# Designing a minibinder against a Cellulophaga PH domain-containing protein

The target is a PH domain-containing protein from Cellulophaga.

Target sequence: MNTKLFYNHEEDRSIMMKKDKEELRNWISNLEFIAEELGYLIEIESRIANQKTIKQELHNLQKENAEMVVEMRRYNNTTLGNLECDTVECDAFYLENHERKRNEYLAHIRKYRKTKTKTFSLILLKTA

Starting binder: SLEETFELLLKVLHKIKKRLNSNSSPEEYRFYYELKDIVRRIAEALKEKGDDTAEEKLKALEN

Folding the sequences together gives this model.
Amino acid sequence: MNTKLFYNHEEDRSIMMKKDKEELRNWISNLEFIAEELGYLIEIESRIANQKTIKQELHNLQKENAEMVVEMRRYNNTTLGNLECDTVECDAFYLENHERKRNEYLAHIRKYRKTKTKTFSLILLKTA
Amino acid sequence: SLEETFELLLKVLHKIKKRLNSNSSPEEYRFYYELKDIVRRIAEALKEKGDDTAEEKLKALEN
């Protein structure tokens, strides 16, 4: 049993917060680039493929991505940036919240990748 | 046309390449290389149709 970590609760929280802030910064950066890429994909789809189903999927993703950028920036600036916890229960609450946002982020990324692959496949089909 | 498609996608590819750097995420690089592969396949399709600019287009695609 490594009891040293329990004696350093403040150090453990500092490490956790640093890790979570860095992860969140990377999520926001990725979402911002996805916003740019969605702009390219929408332009390409409209000029080359022009298919209603893919067009709607791309626009839905664009809206979802913009909303997630706002959500993650708010999380960074309010909850994560100003968090003061001095109990194990408070720490557990914030870890669960961060994990929930991670799952939301990953689900969005998977959806984006799937739609991107469909868009590229349709472009190749239309140019054959 | 395939030529118009090539030129449009090449412009997008160049915009993305100017943005890429050592701090760029794996996802950013993935998008670039996925698009580059599509542009290459379009140039190869032009070559198969006997387009005399296809080799020049393939060279323009490389760094």

All structures and outcomes here are computed, and none is measured.

## Around target Y40 and F120

The first candidate makes F31→Q in the binder's helix 2, where the phenylalanine sits against target E37, L41, K116 and F120. Predicted binding is much weaker, and no reliable bound arrangement emerges. A smaller, polar amide probably cannot replace the ring's broad nonpolar surface.

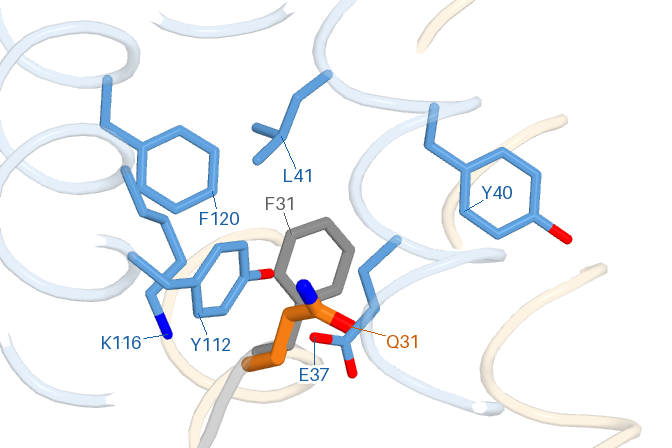
F31→Q laid onto the earlier design's pose near target L41 and F120, with the old side chain gray, the new one orange and target residues blue. Dashes in these pictures mark polar contacts in a single prediction; the text follows the consensus of the predictions, so the two can differ.

In helix 1, K15→Y replaces a lysine that just grazes target Y40. This candidate's predicted binding falls sharply, leaving its placement uncertain. The lysine's slight contact does not explain so large a loss.

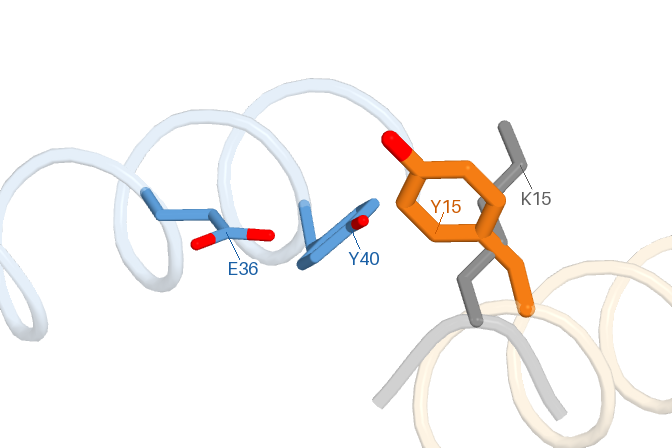
K15→Y beside target E36 and Y40.

V12→I changes another helix 1 residue resting on target Y40. Predicted binding is stronger, and this becomes the current lead. Isoleucine keeps Y40 and also reaches target I44, so its extra carbon likely fills space on this hydrophobic patch.

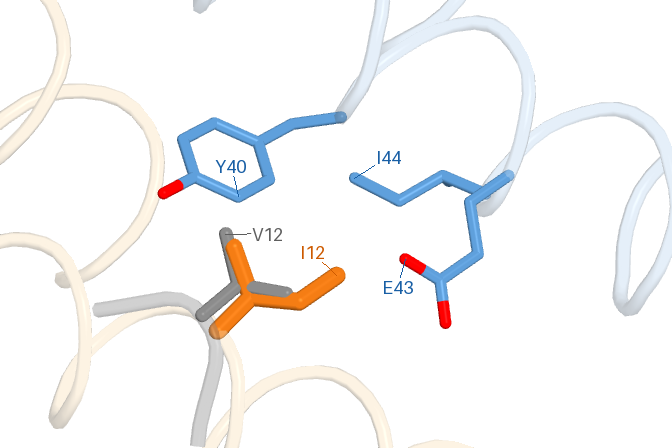
V12→I with target Y40, E43 and I44.

Next come F31→I and L35→R together. F31 now touches target Y40 as well as its earlier partners, while L35 brushes target I44 and F120. The pair gives far weaker predicted binding and no dependable pose. Losing the ring or putting a charge among nonpolar groups could each be responsible.

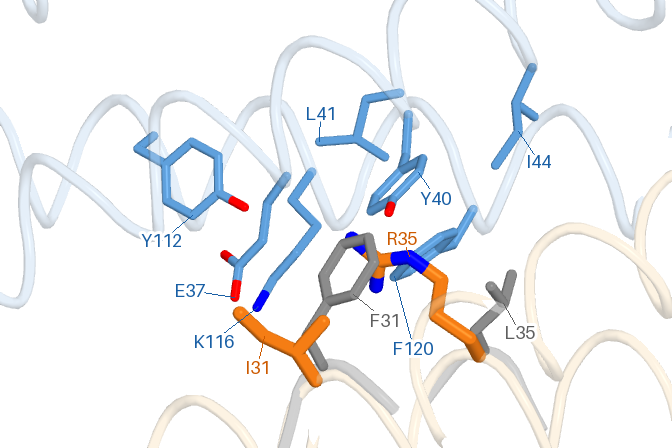
F31→I and L35→R laid onto the earlier design's pose near target L41, I44 and F120.

## Helix 2 and the helix 1 tip

Helix 2 receives E28→Q, R30→A and I38→V. E28 lies against target F33, R30 is near the similarly charged target K116, and I38 meets target F120 and L124. Predicted binding strengthens, and all three mutations enter the current lead.

Q28 keeps F33 and hydrogen bonds to target S29 and N30, while binder S25 also bonds to N30. A30 only skims K116, and V38 retains the isoleucine's partners. Added hydrogen bonds and reduced repulsion are both plausible causes, though this candidate cannot separate them.

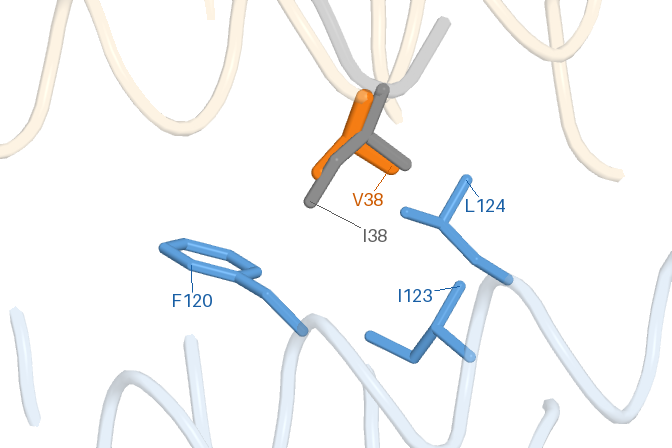
I38→V with target F120, I123 and L124.

L2→I alters the start of helix 1, which leans on target T127. Predicted binding is about the same, so the lead stays. Isoleucine keeps that contact, suggesting tolerance for either shape. Binder L8 picks up target E43 and binder V38 reaches target I123, without evident benefit.

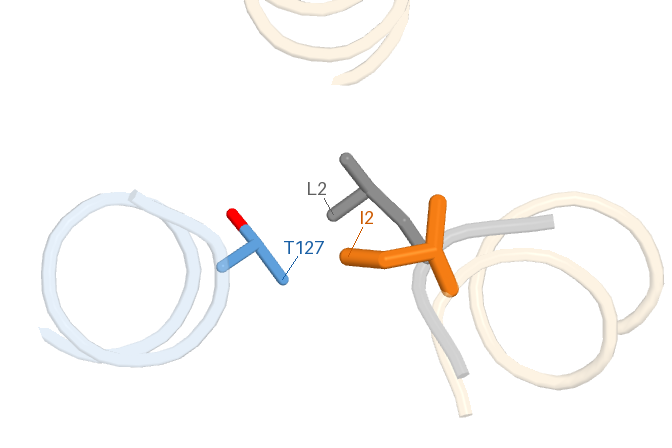
L2→I beside target T127.

## Target N30, F33 and the neighboring side chains

Q28→R replaces the glutamine that bonds to target S29 and N30 and touches F33. The result is weaker predicted binding. Arginine keeps F33 and forms a salt bridge with target E36, but the glutamine's hydrogen bonds vanish, as does the one from binder S25 to N30. The new charge pair apparently cannot make up for them.

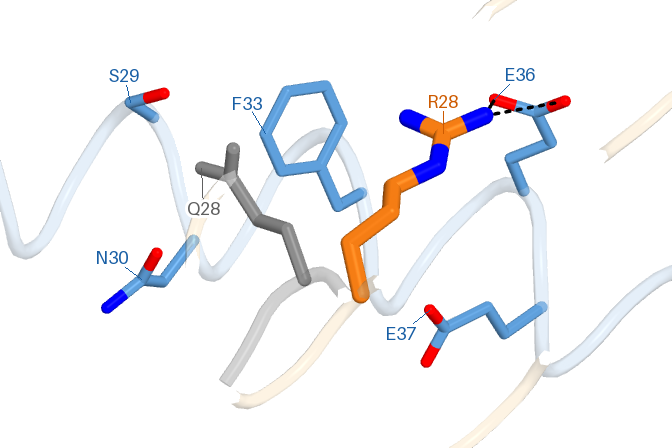
Q28→R among target S29, N30, F33, E36 and E37.

With I12→E, an acid takes the place of the isoleucine on target Y40 and I44. Predicted binding becomes much weaker. Glutamate still touches Y40 but loses I44 and lies near target E43, and binder K15 loses its contact with Y40. Repulsion between the acids probably compounds the loss of hydrophobic packing.

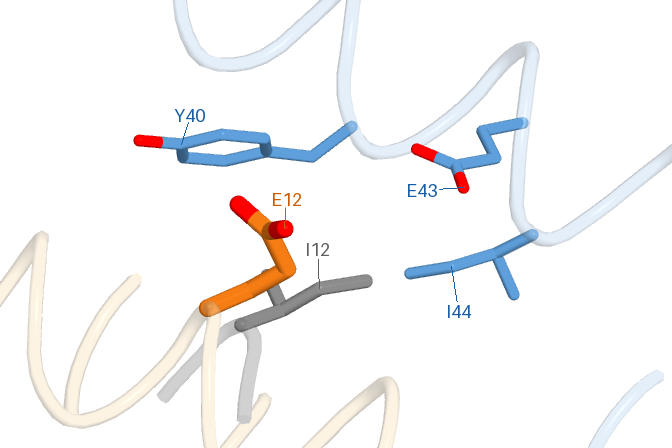
I12→E with target Y40, E43 and I44.

The next candidate combines L2→M, at target T127, with E27→D, where the glutamate makes only glancing contact with target N30 and R113. Little changes in predicted binding, and neither mutation is kept. M2 still meets T127, and D27 forms a salt bridge with R113. Such a bridge may be worth little where water competes for both charges.

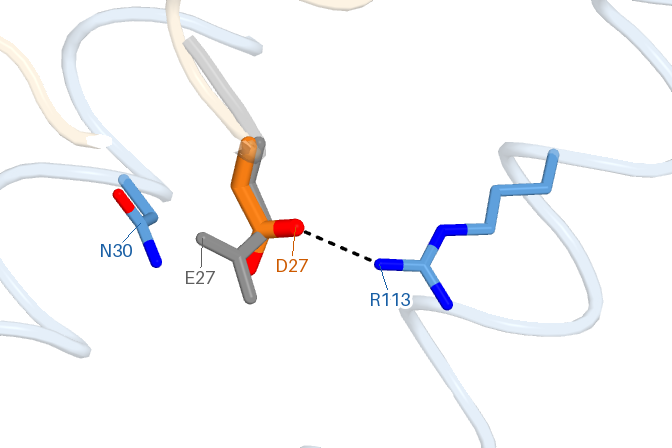
E27→D near target N30 and R113.

R19→H and V38→M change both helices. R19 rests on target E36 and forms a salt bridge with it, while V38 contacts target F120 and L124. Together they weaken predicted binding greatly. H19 has no lasting partner, and binder S25 and Q28 both lose their bonds to target N30. M38 keeps the valine's contacts and adds target I123. The lost polar links may be the cause, but crowding by methionine cannot be excluded.

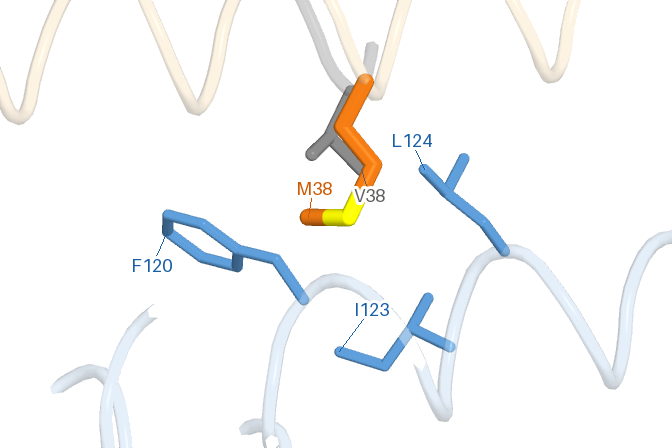
V38→M with target F120, I123 and L124.

Q28→E restores the starting residue, removing the amide that bonds to target S29 and N30 beside F33. Predicted binding is weaker than the current lead's. Glutamate keeps only the F33 contact. Since replacements of either charge lose the hydrogen bonds, the neutral amide, which can both donate and accept them, seems to suit this site. This also suggests that E28→Q contributed to the earlier gain.

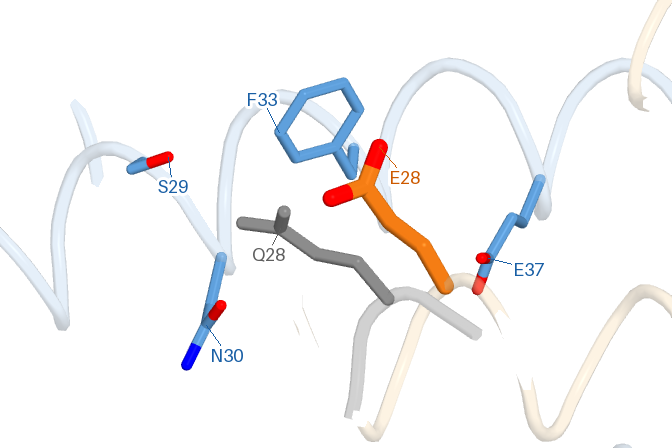
Q28→E among target S29, N30, F33 and E37.

## Along the target's K116–T127 stretch

P26→E and R41→T lie toward opposite ends of helix 2. P26 has no regular target contact, and R41 lies against target L124. Stronger predicted binding makes this the current lead, with both mutations retained. E26 also stays clear of the target, T41 keeps L124, and binder E27 settles against target N30. The contacts offer little explanation, although replacing proline might reshape the helix's first turn, and the pair also makes the binder more negative.

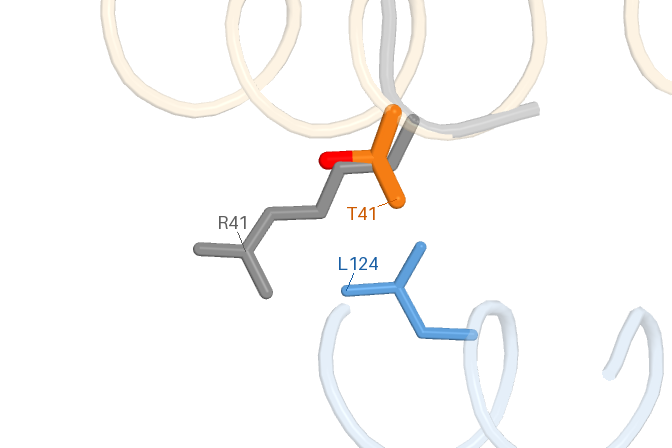
R41→T beside target L124.

Another candidate brings together Q28→R, F31→E and E34→Y. Q28 serves target S29, N30 and F33, and F31 sits among target E37, Y40, L41, K116 and F120. E34 touches target F120 and forms a salt bridge with K116. Predicted binding is far weaker, with no trustworthy pose. Q28→R was already unfavorable alone, and an acid at 31 probably fits poorly beside E37 and the nonpolar groups, but each mutation's share is unknown.

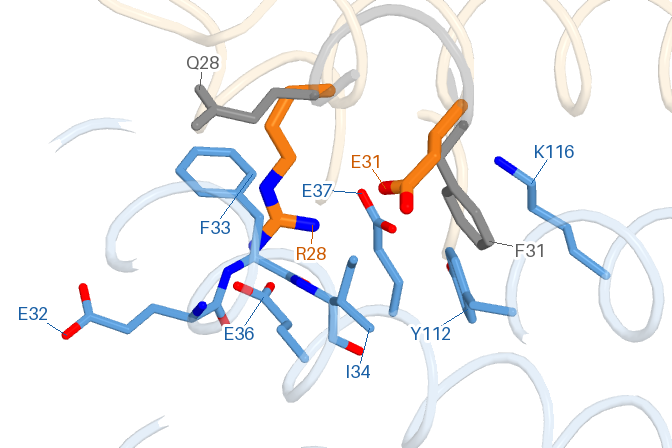
F31→E and Q28→R laid onto the earlier design's pose near target F33, E36, E37 and K116.

T5→A and I42→V shorten two side chains. T5 contacts target I48 and T127, while I42 lightly touches target L124 and T127. Predicted binding holds roughly level, and the lead stands. A5 keeps I48, V42 meets T127, and binder L8 and L9 both reach I48, with L8 also touching target E43. These neighbors may compensate for the lost bulk.

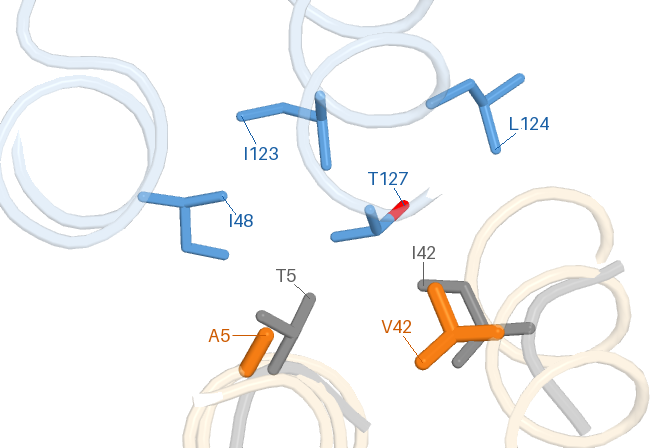
T5→A and I42→V near target I48, I123, L124 and T127.

E34→D shortens the acid that pairs with target K116 and touches F120. There is no appreciable change in predicted binding, so E34 stays. Aspartate preserves both interactions, perhaps because the flexible lysine can accommodate either length.

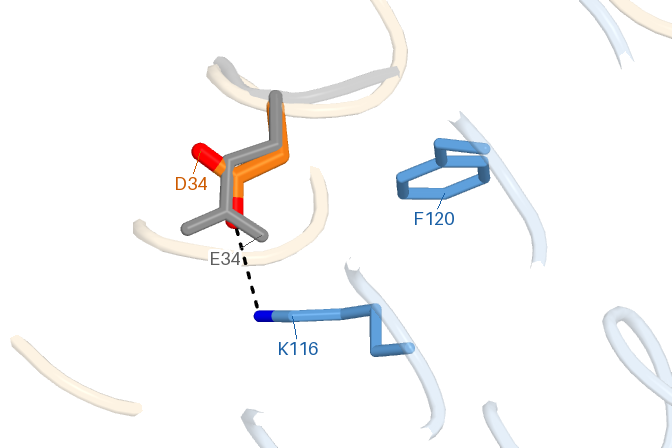
E34→D with target K116 and F120.

## Across the two binder helices

L9→F, I16→H and T41→S replace residues lying on target I44, Y40 and L124, respectively. This combination has much weaker predicted binding. F9 adds target I48, H16 trades Y40 for target E37, and S41 exchanges L124 for a hydrogen bond to target T127. Farther away, binder S25 and E27 lose target N30, and Q28 loses its bond to target S29. Such scattered changes suggest that the binder sits differently, though no single mutation can be blamed.

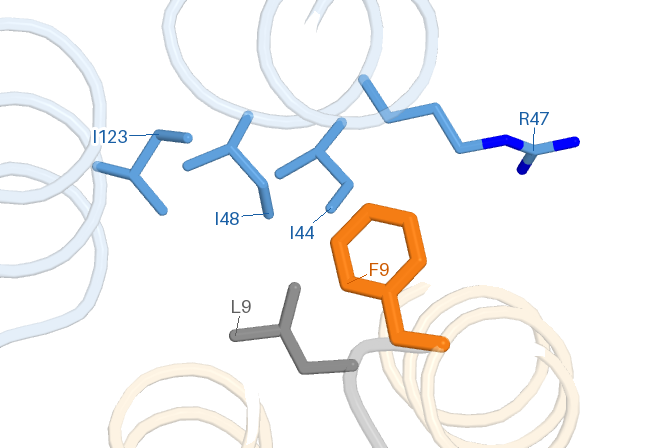
L9→F near target I44, R47, I48 and I123.

E27→D returns, now with A45→R. In the current lead, E27 touches target N30 and forms a salt bridge with R113, while A45 has no consistent partner. Predicted binding is essentially unchanged, and the pair is not adopted. D27 keeps the bridge but loses N30. R45 touches target L124 and A128 and hydrogen bonds to T127 and to the backbone at L124 and T127. The cost of immobilizing a long side chain may offset these additions.

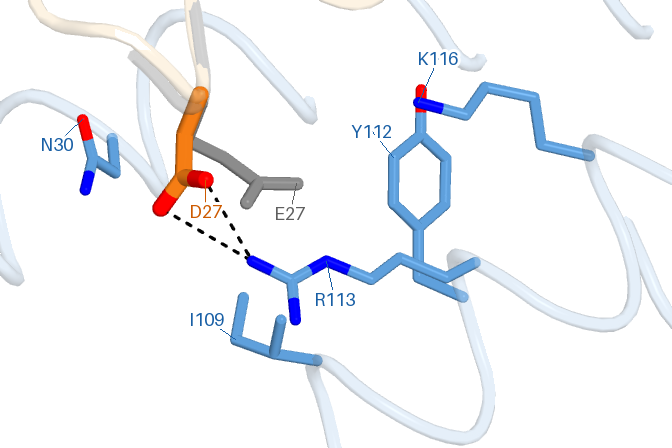
E27→D near target N30, R113 and K116.

R19→W replaces the arginine that lies against target F33 and E36 and forms a salt bridge with the latter. Predicted binding comes out weaker. Tryptophan touches E36 but loses F33 and the bridge, and binder Q28 no longer bonds to target S29 or N30. Binder L8 and L9 gain target I48. As with the histidine candidate, losing arginine accompanies disruption around N30, so R19 may help position this end of the binder.

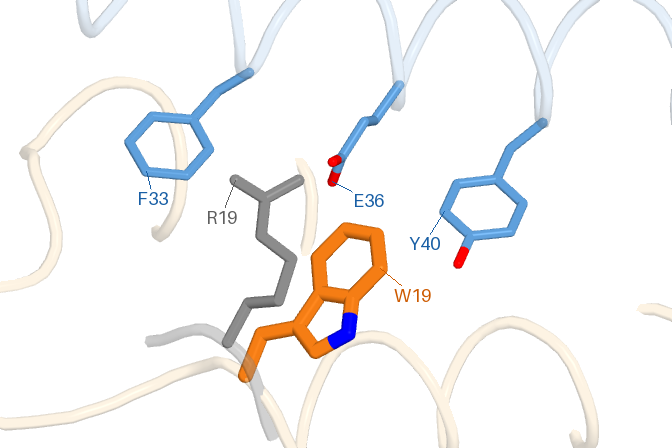
R19→W with target F33, E36 and Y40.

## What this target wants

The best design carries V12→I, P26→E, E28→Q, R30→A, I38→V and R41→T. Its predicted binding is much stronger than the starting binder's, and its interface is modelled with confidence.

Final binder: SLEETFELLLKILHKIKKRLNSNSSEEQYAFYYELKDVVRTIAEALKEKGDDTAEEKLKALEN

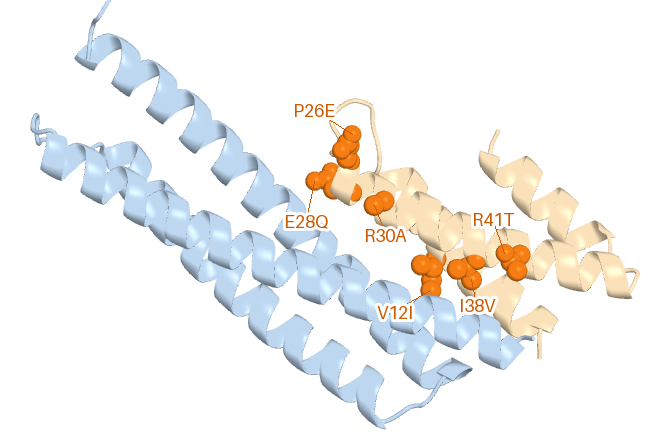
The final complex, with the target pale blue, the binder pale orange and side chains that differ from the start as orange spheres.

The predictions favor a hydrophobic center, with binder F31 among target Y40, L41 and F120, and binder I12 spanning target Y40 and I44. Binder L9, I16, L35 and V38 extend that surface, although their individual roles are not isolated.

Around it, they favor specific polar partners: a neutral amide at binder 28 for target S29 and N30, and arginine at binder 19 for target E36. Either acid serves at binder 34, facing target K116, and apparently at 27, facing target R113. Binder positions 2, 5, 42 and 45 tolerate the replacements tried.

The predictions argue against giving up the ring at binder 31, placing an acid at 12, putting a charge at 28, or using tyrosine at 15 or tryptophan at 19. Extra contacts alone are a poor guide, especially when they come at the expense of the hydrogen bonds to target S29 and N30.